Side-chain swaps in a minibinder against a pyruvate/ketoisovalerate oxidoreductase domain

The starting design was a 64-residue minibinder set against a strand and a neighboring helix of its target, a pyruvate/ketoisovalerate oxidoreductase catalytic domain-containing protein. Every structure and binding effect described here was computed rather than measured.

Target sequence: MLAYPQKISLCGFGGQGIILSAVILGTTAVTKGDLYAVQTQSYGSEARGGQCQAELIIDKEPINSPIAETKNLLVALFQTAYEKYIETLDEEGYLVIDPQLVTKITRPIRHTFELPATQIAVDLGNRMAANMVVLGFLSEALGIIKREDLLEVVKENVAERFVELNFKAVDAGIAYAKEHNLYADK

Starting binder sequence: MKKYILQVKMQIQDPKKKTVRLRGRLIDDPKGREVEVEKPLDKKTLRALFNAKGDMDAEVEVED

Here is the predicted structure of the unmutated complex.
Amino acid sequence: MLAYPQKISLCGFGGQGIILSAVILGTTAVTKGDLYAVQTQSYGSEARGGQCQAELIIDKEPINSPIAETKNLLVALFQTAYEKYIETLDEEGYLVIDPQLVTKITRPIRHTFELPATQIAVDLGNRMAANMVVLGFLSEALGIIKREDLLEVVKENVAERFVELNFKAVDAGIAYAKEHNLYADK
Amino acid sequence: MKKYILQVKMQIQDPKKKTVRLRGRLIDDPKGREVEVEKPLDKKTLRALFNAKGDMDAEVEVED
Repeated sequence: MLAYPQKISLCGFGGQGIILSAVILGTTAVTKGDLYAVQTQSYGSEARGGQCQAELIIDKEPINSPIAETKNLLVALFQTAYEKYIETLDEEGYLVIDPQLVTKITRPIRHTFELPATQIAVDLGNRMAANMVVLGFLSEALGIIKREDLLEVVKENVAERFVELNFKAVDAGIAYAKEHNLYADK
Repeated sequence: MKKYILQVKMQIQDPKKKTVRLRGRLIDDPKGREVEVEKPLDKKTLRALFNAKGDMDAEVEVED
């Protein structure tokens, strides 16, 4: 289980649902988990050229600083975004990568999970569901939020026509963690 | 009062108050203002946050 304060960076490419993923994760923690959350997004020209990043702090107590210099979780879904943000990850933190999208590791991290979220989403019939696969994986592997809480937030807040697909994607991410025995508390 | 689109740069959610504070820049504001607005964590607000097209825009009213 990821320790509080949970200091999370999600990064990738525009259109991968990076910012939405952070909103869903933070909103689930707050509205279902009775936790505090602060989310920020990249400011200025560094996001140009297709890179996208969101930072999220989740804690049991009010968050006094909205920005954490060092993260204990990095989720990276694009090679150049990985390269930009990997040095902000604590060496004892967790790295989650999509091995189809992040193929060159420049800094070894002891706690690294490979999640083929894009391929899993494609196999479910929609590449755009990869972000929900990631959230399901984080729920199971790192215990950031409960499965039931995540599914409820998704059902309440996304278009009805996407609910079934998103549920399948969340459960596929959970199943991947279980099938491969990928857990923070091993 | 004039309506603007708020380009959200930060959101701070509070489980006890059941609110979200949205901080960002007013789009097309001749004064170039950065503002913070507080909204309830209700279905309308959450749907707006979930349906933002990457910029997390929100409509706000401010005094001129």

The binder's first strand paired with the target strand through backbone hydrogen bonds from Lys9, Gln11 and Gln13 to target Gln41, Gln39 and Ala37, respectively. Just beyond it, binder Pro15 lay against target Val30 and Asp34 through Tyr36. Binder Leu41, Leu46, Phe50 and Met56 covered the target helix from Ile19 to Thr31.

Step 1 made the binder swaps Lys43Pro+Lys53Asp, in the first helix and a loop. Neither lysine had held a steady contact with the target. In silico, the variant's affinity improved over the starting design, and both swaps were kept. Pro43 packed against target Glu156, while Asp53 found no lasting partner. Binder Arg47 also gained contact with target Asn157, and binder Met10 lost target Val38. Proline may have steadied the beginning of the helix, although the two swaps were not tested separately.

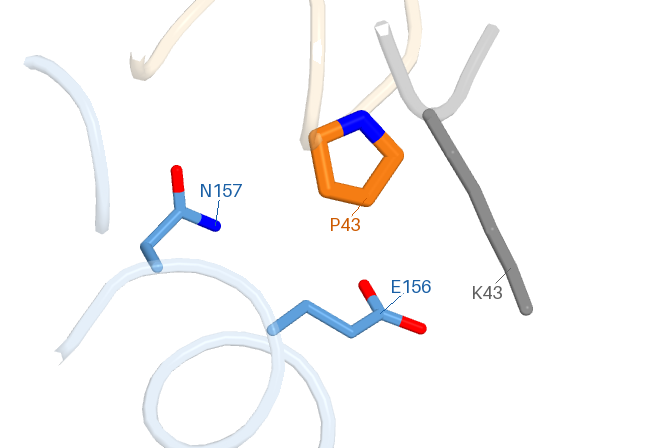
Lys43Pro beside target Glu156 and Asn157, with the old side chain gray, the new one orange and target residues blue. Only one of the repeated predictions is pictured each time, with dashes for its possible hydrogen bonds; some don't hold up in repeat predictions, and the text doesn't count them.

Step 2 introduced Arg47Ile in the same helix, where arginine had touched target Asn157 and hydrogen-bonded to the backbone of Glu156. The predicted effect on binding, judged against the best design so far, was an improvement, and the swap was carried forward. Ile47 lay against target Leu20 and Asn157. Binder Pro43 traded target Glu156 for Thr27 and Val153, binder Leu41 reached target Val30, and binder Met56 lost target Ile19. A compact nonpolar side chain probably let the helix settle against this largely hydrophobic surface, outweighing the lost hydrogen bond.

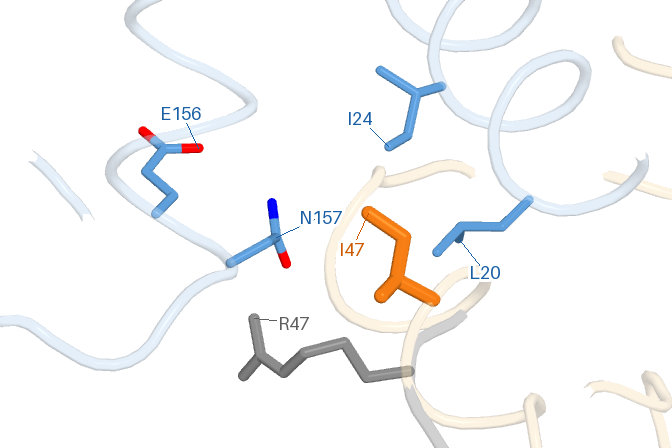
Arg47Ile with target Leu20, Ile24, Glu156 and Asn157.

Step 3 tested Phe50His in a binder loop, where phenylalanine had covered target Ile19, Leu20 and Val23. On this prediction, the swap would make binding much weaker, and it was dropped. His50 still met target Leu20 and Val23 but no longer reached Ile19. Its smaller, more polar ring was presumably a poor match for an aliphatic patch.

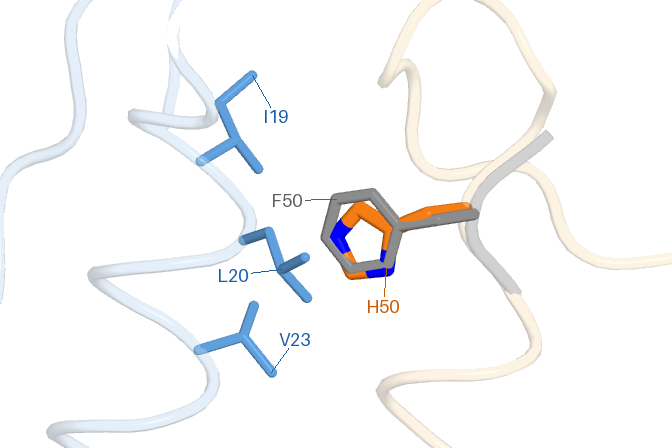
Phe50His with target Ile19, Leu20 and Val23.

Step 4 combined Met10Tyr+Leu46Ile. Met10, on the first strand, had contacted target Thr40 and Pro66, and helical Leu46 had rested on target Val23. Compared with the best design so far, the pair was predicted to reduce affinity sharply and was not kept. Tyr10 retained the same partners, but Ile46 only grazed Val23. Packing also lapsed between binder Gln13 and target Thr27, and between binder Pro43 and target Val153. Isoleucine branches close to the backbone and may have fitted less well, though the bulk of tyrosine could also have been responsible.

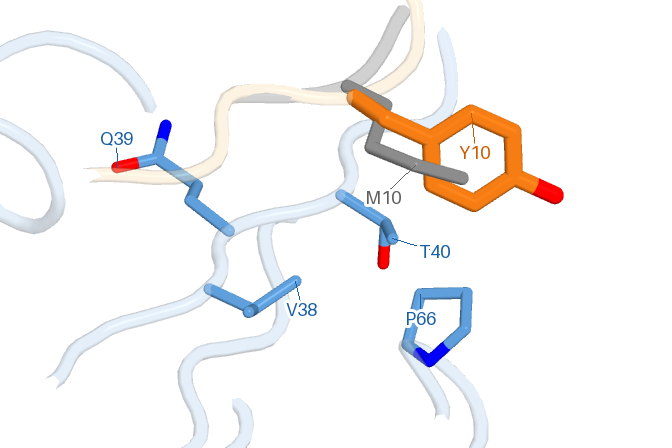
Met10Tyr with target Val38, Gln39, Thr40 and Pro66.

Step 5 made Gln13Phe+Phe50Glu. Strand residue Gln13 had packed against target Thr27 and Val30, and Phe50 against target Ile19, Leu20 and Val23. Modeling suggested that the binder lost much of its affinity, so both swaps were discarded. Phe13 kept the backbone bond to target Ala37 and touched Val30 and Ala37, while Glu50 reached only Leu20. Binder Val8 lost its backbone bond to target Tyr43, and binder Leu46 left target Val23. New salt bridges from binder Asp55 and Asp57 to target Arg48 did not compensate. Placing a charge on the hydrophobic patch was a likely cost, but it could not be separated from the change at position 13.

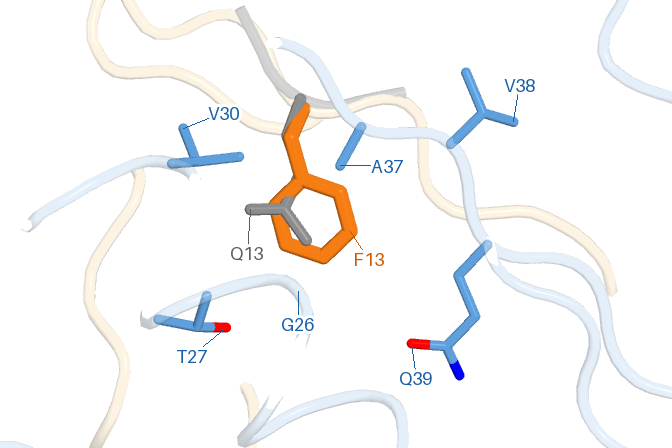
Gln13Phe with target Gly26, Thr27, Val30 and Ala37 through Gln39.

Step 6 introduced Lys9Asn+Pro43Met. Lys9 had paired through its backbone with target Gln41, and Pro43 had touched target Thr27 and Val153. In the model, the variant behaved as an improved binder and became the best design so far. Asn9 preserved the backbone pairing, while Met43 spread across target Ile24, Thr27, Thr28, Val153 and Asn157. Binder Lys44 gained a hydrogen bond to the backbone of target Glu156, and binder Leu46 picked up target Thr27. The flexible methionine plausibly filled space between target helices, although Asn9 may also have contributed.

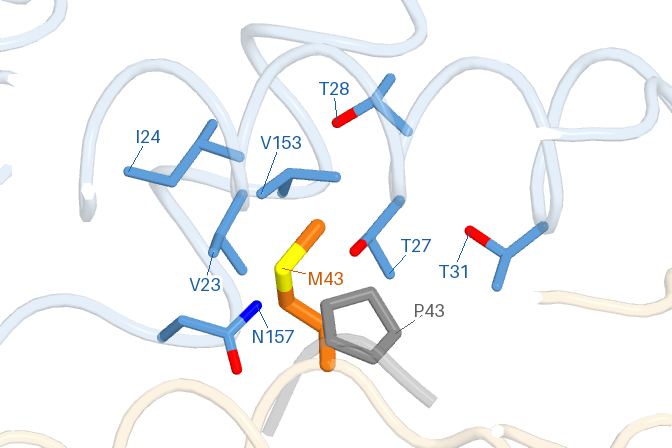
Pro43Met amid target residues including Ile24, Thr27, Thr28, Val153 and Asn157.

Step 7 tested Met43Lys+Asp53Lys, restoring two original lysines. Met43 had bridged the target helices, whereas Asp53 had no stable contact. Computed affinity declined steeply relative to the best design so far, and the variant was set aside. Lys43 touched target Glu156 and made a backbone hydrogen bond to Asn157 but gave up methionine's packing, and Lys53 remained unengaged. Binder Gln13, Leu41 and Lys44 also lost contacts. This was consistent with position 43 preferring a nonpolar side chain, without excluding an effect of the charge reversal at 53.

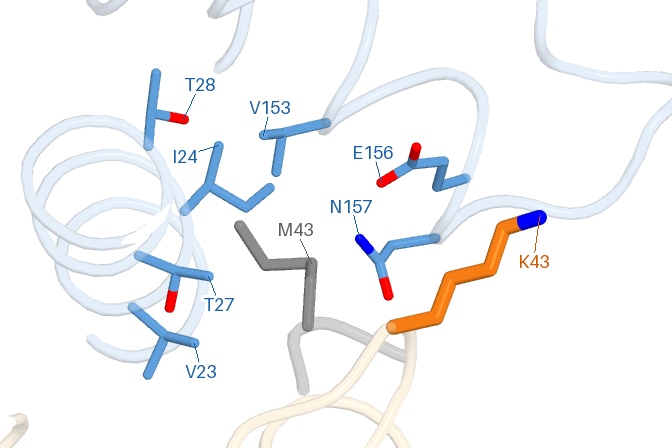
Met43Lys amid target residues including Ile24, Thr27, Val153, Glu156 and Asn157.

Step 8 made Leu41Gln+Lys44Gln. Loop residue Leu41 had lain against target Val30 and Thr31, and helical Lys44 had hydrogen-bonded to target Glu156 and Asn157. The predicted effect on binding was a large reduction, and neither swap was kept. The variant could not be placed reliably on the target, so its contacts offered no explanation. Loss of leucine's nonpolar packing or of lysine's side-chain hydrogen bond might have contributed.

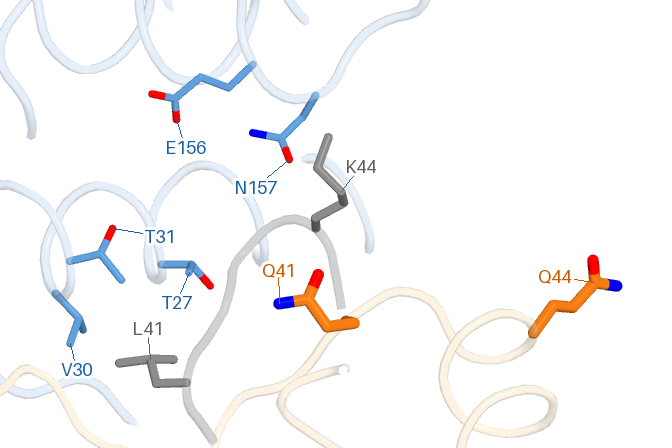
Leu41Gln+Lys44Gln laid onto the earlier design's pose, with target Thr27, Val30, Thr31, Glu156 and Asn157.

Step 9 introduced Gln11Met in the middle of the paired strand. Gln11 had shared backbone bonding and packing with target Gln39, and had also hydrogen-bonded to target Gln41. By this prediction, the swap would weaken binding greatly, and glutamine was retained. No dependable binding arrangement emerged. Methionine is similar in length but lacks the amide, which suggested that the side-chain hydrogen bond mattered.

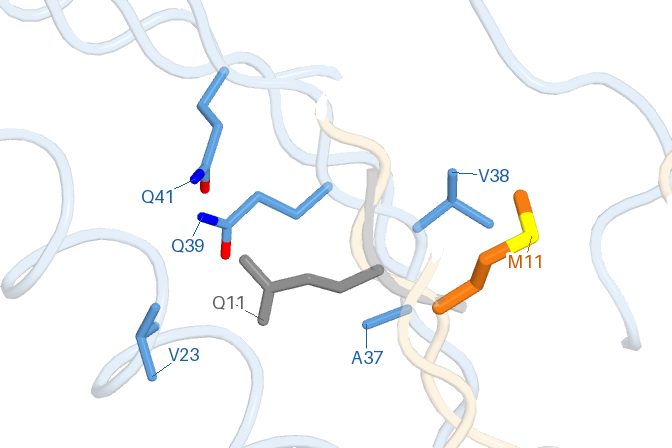
Gln11Met with target Val23, Ala37, Val38, Gln39 and Gln41.

Step 10 tested Asp55Trp in a loop, where aspartate had leaned against target Tyr43. Compared with the best design so far, the swap was predicted to reduce affinity severely and was dropped. The binder's position became uncertain, leaving the cause unresolved. The large indole may have crowded this edge of the interface or altered the loop's shape.

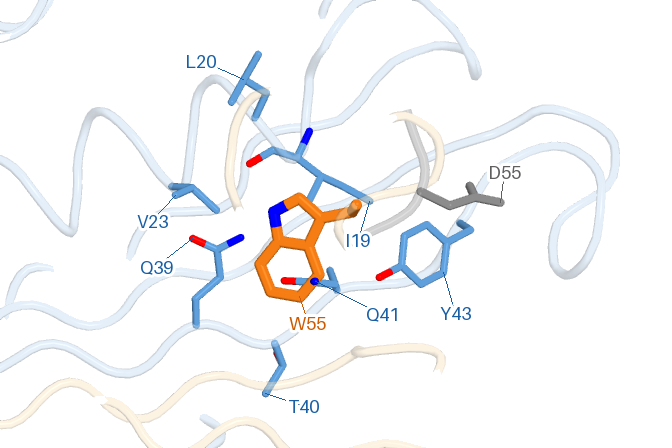
Asp55Trp laid onto the earlier design's pose, with target Ile19, Leu20, Val23, Gln39 through Gln41, and Tyr43.

Step 11 made Ile12Lys on the first strand, where isoleucine had packed against target Val38. Modeling suggested that the binder lost a great deal of affinity, and the swap was discarded. The calculation gave no trustworthy placement. Isoleucine favors strands and makes a good nonpolar neighbor for valine, and lysine probably sacrificed both advantages.

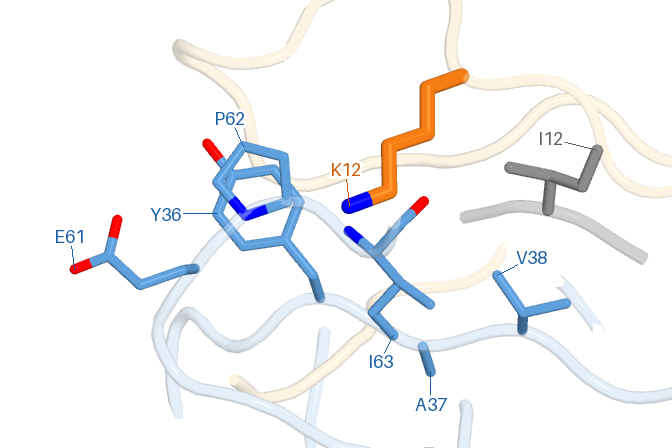
Ile12Lys laid onto the earlier design's pose, with target Tyr36 through Val38 and Glu61 through Ile63.

Step 12 combined Pro15Gln+Lys16Glu in the loop after that strand. Pro15 had nestled against target Val30, Asp34, Leu35 and Tyr36, and Lys16 had formed a salt bridge with Asp34. The variant behaved computationally as a badly compromised binder and was not kept. Its position on the target was too doubtful to assign contacts. Removing the rigid proline ring and placing a negative charge near target Asp34 were both plausible causes.

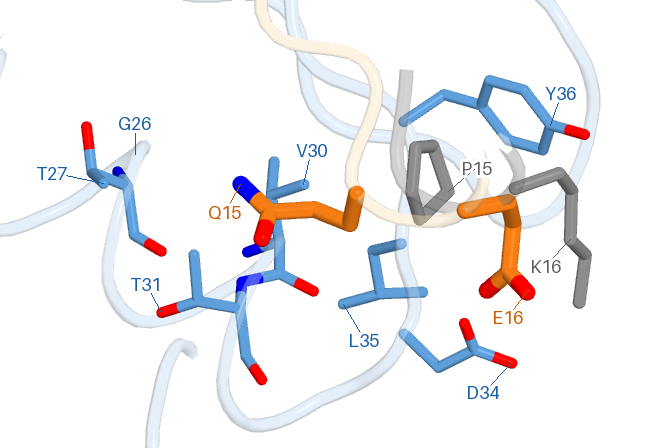
Pro15Gln+Lys16Glu laid onto the earlier design's pose, with target residues including Val30, Asp34, Leu35 and Tyr36.

Step 13 introduced Lys16Tyr alone, replacing the salt-bridge partner of target Asp34. In silico, affinity was about on par with the best design so far, which stayed unchanged. Tyr16 packed against target Tyr36 instead. Either the salt bridge contributed little or the aromatic contact made up for it. Its loss alone therefore seemed an unlikely explanation for the preceding result.

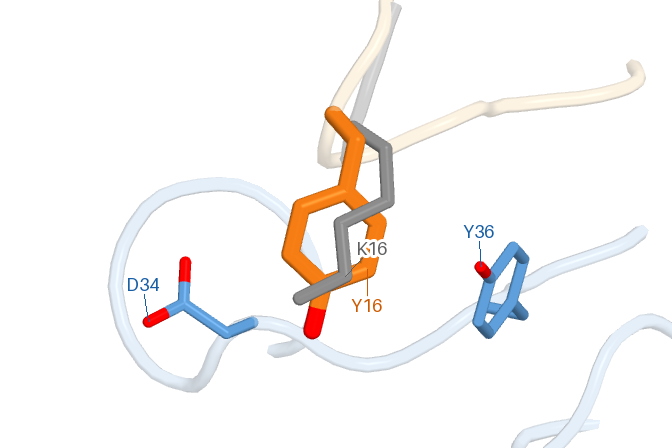
Lys16Tyr with target Asp34 and Tyr36.

Step 14 tested Leu46Tyr, where the helical leucine had sat on target Val23 and Thr27. Judged against the best design so far, the modeled effect on binding was a large reduction, and leucine was retained. Tyr46 touched only Val23, and the binder shifted on the target. Binder Gln13 lost its hydrogen bond and packing with target Thr27, and binder Lys16 lost its salt bridge. The ring was probably too large for this space and displaced neighboring contacts.

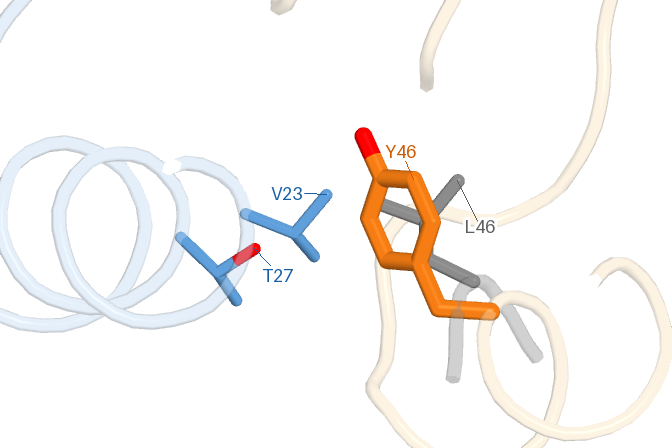
Leu46Tyr with target Val23 and Thr27.

Step 15 made Val8Pro+Phe50Met. Strand residue Val8 had formed backbone hydrogen bonds with target Gln41 and Tyr43, and Phe50 had covered target Ile19, Leu20 and Val23. On this prediction, the pair would make binding far weaker, and it was dropped. Pro8 kept those bonds, but Met50 no longer reached Val23. Binder Pro15 and Lys16 both lost target Asp34, and binder Leu41 lost target Val30. Methionine may have covered the patch less fully, or proline may have strained the strand.

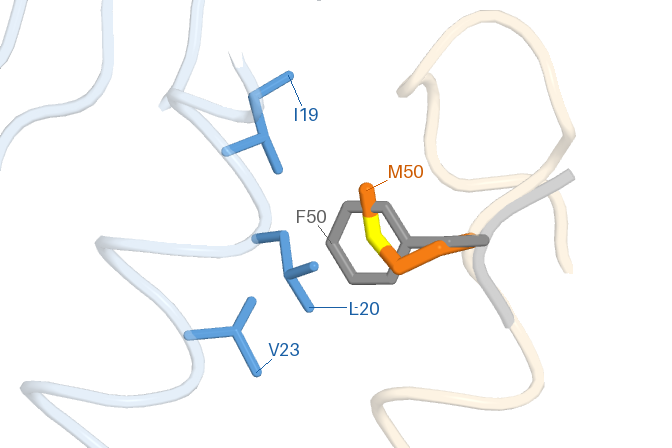
Phe50Met with target Ile19, Leu20 and Val23.

The best design overall came from step 6. It carried Lys9Asn+Lys43Met+Arg47Ile+Lys53Asp and was predicted to bind far better than the starting design, with a confidently modeled interface.

Final binder sequence: MKKYILQVNMQIQDPKKKTVRLRGRLIDDPKGREVEVEKPLDMKTLIALFNADGDMDAEVEVED

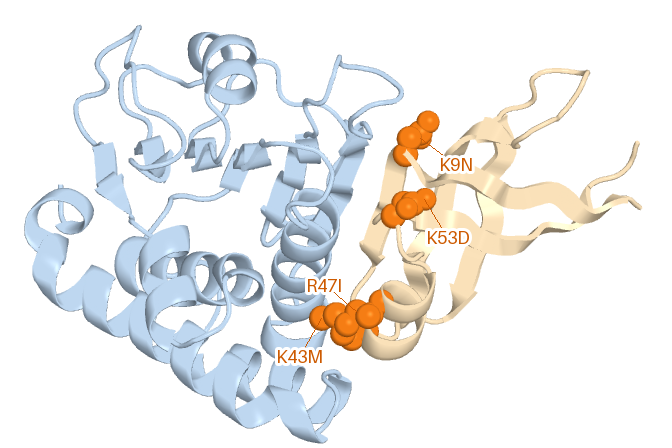
The whole final complex, with the target pale blue, the binder pale orange and side chains that differ from the start as orange spheres.

Overall, the predictions favored a binder that paired its first strand with target Ala37 through Gln41 and covered the adjacent helices with well-fitted nonpolar side chains. On the binder strand, they favored a hydrogen-bonding glutamine at 11 and a hydrophobic isoleucine at 12. Against the helices, they favored leucine at 46, a compact nonpolar residue at 47 and phenylalanine at 50. Support for methionine at 43, and for keeping Pro15, Leu41 and Lys44, came only from combined swaps and was less certain. Position 16 accepted either lysine or tyrosine. The predictions argued against polar or charged replacements at the hydrophobic contacts, removal of the amide at 11, and bulky rings at 46 or 55.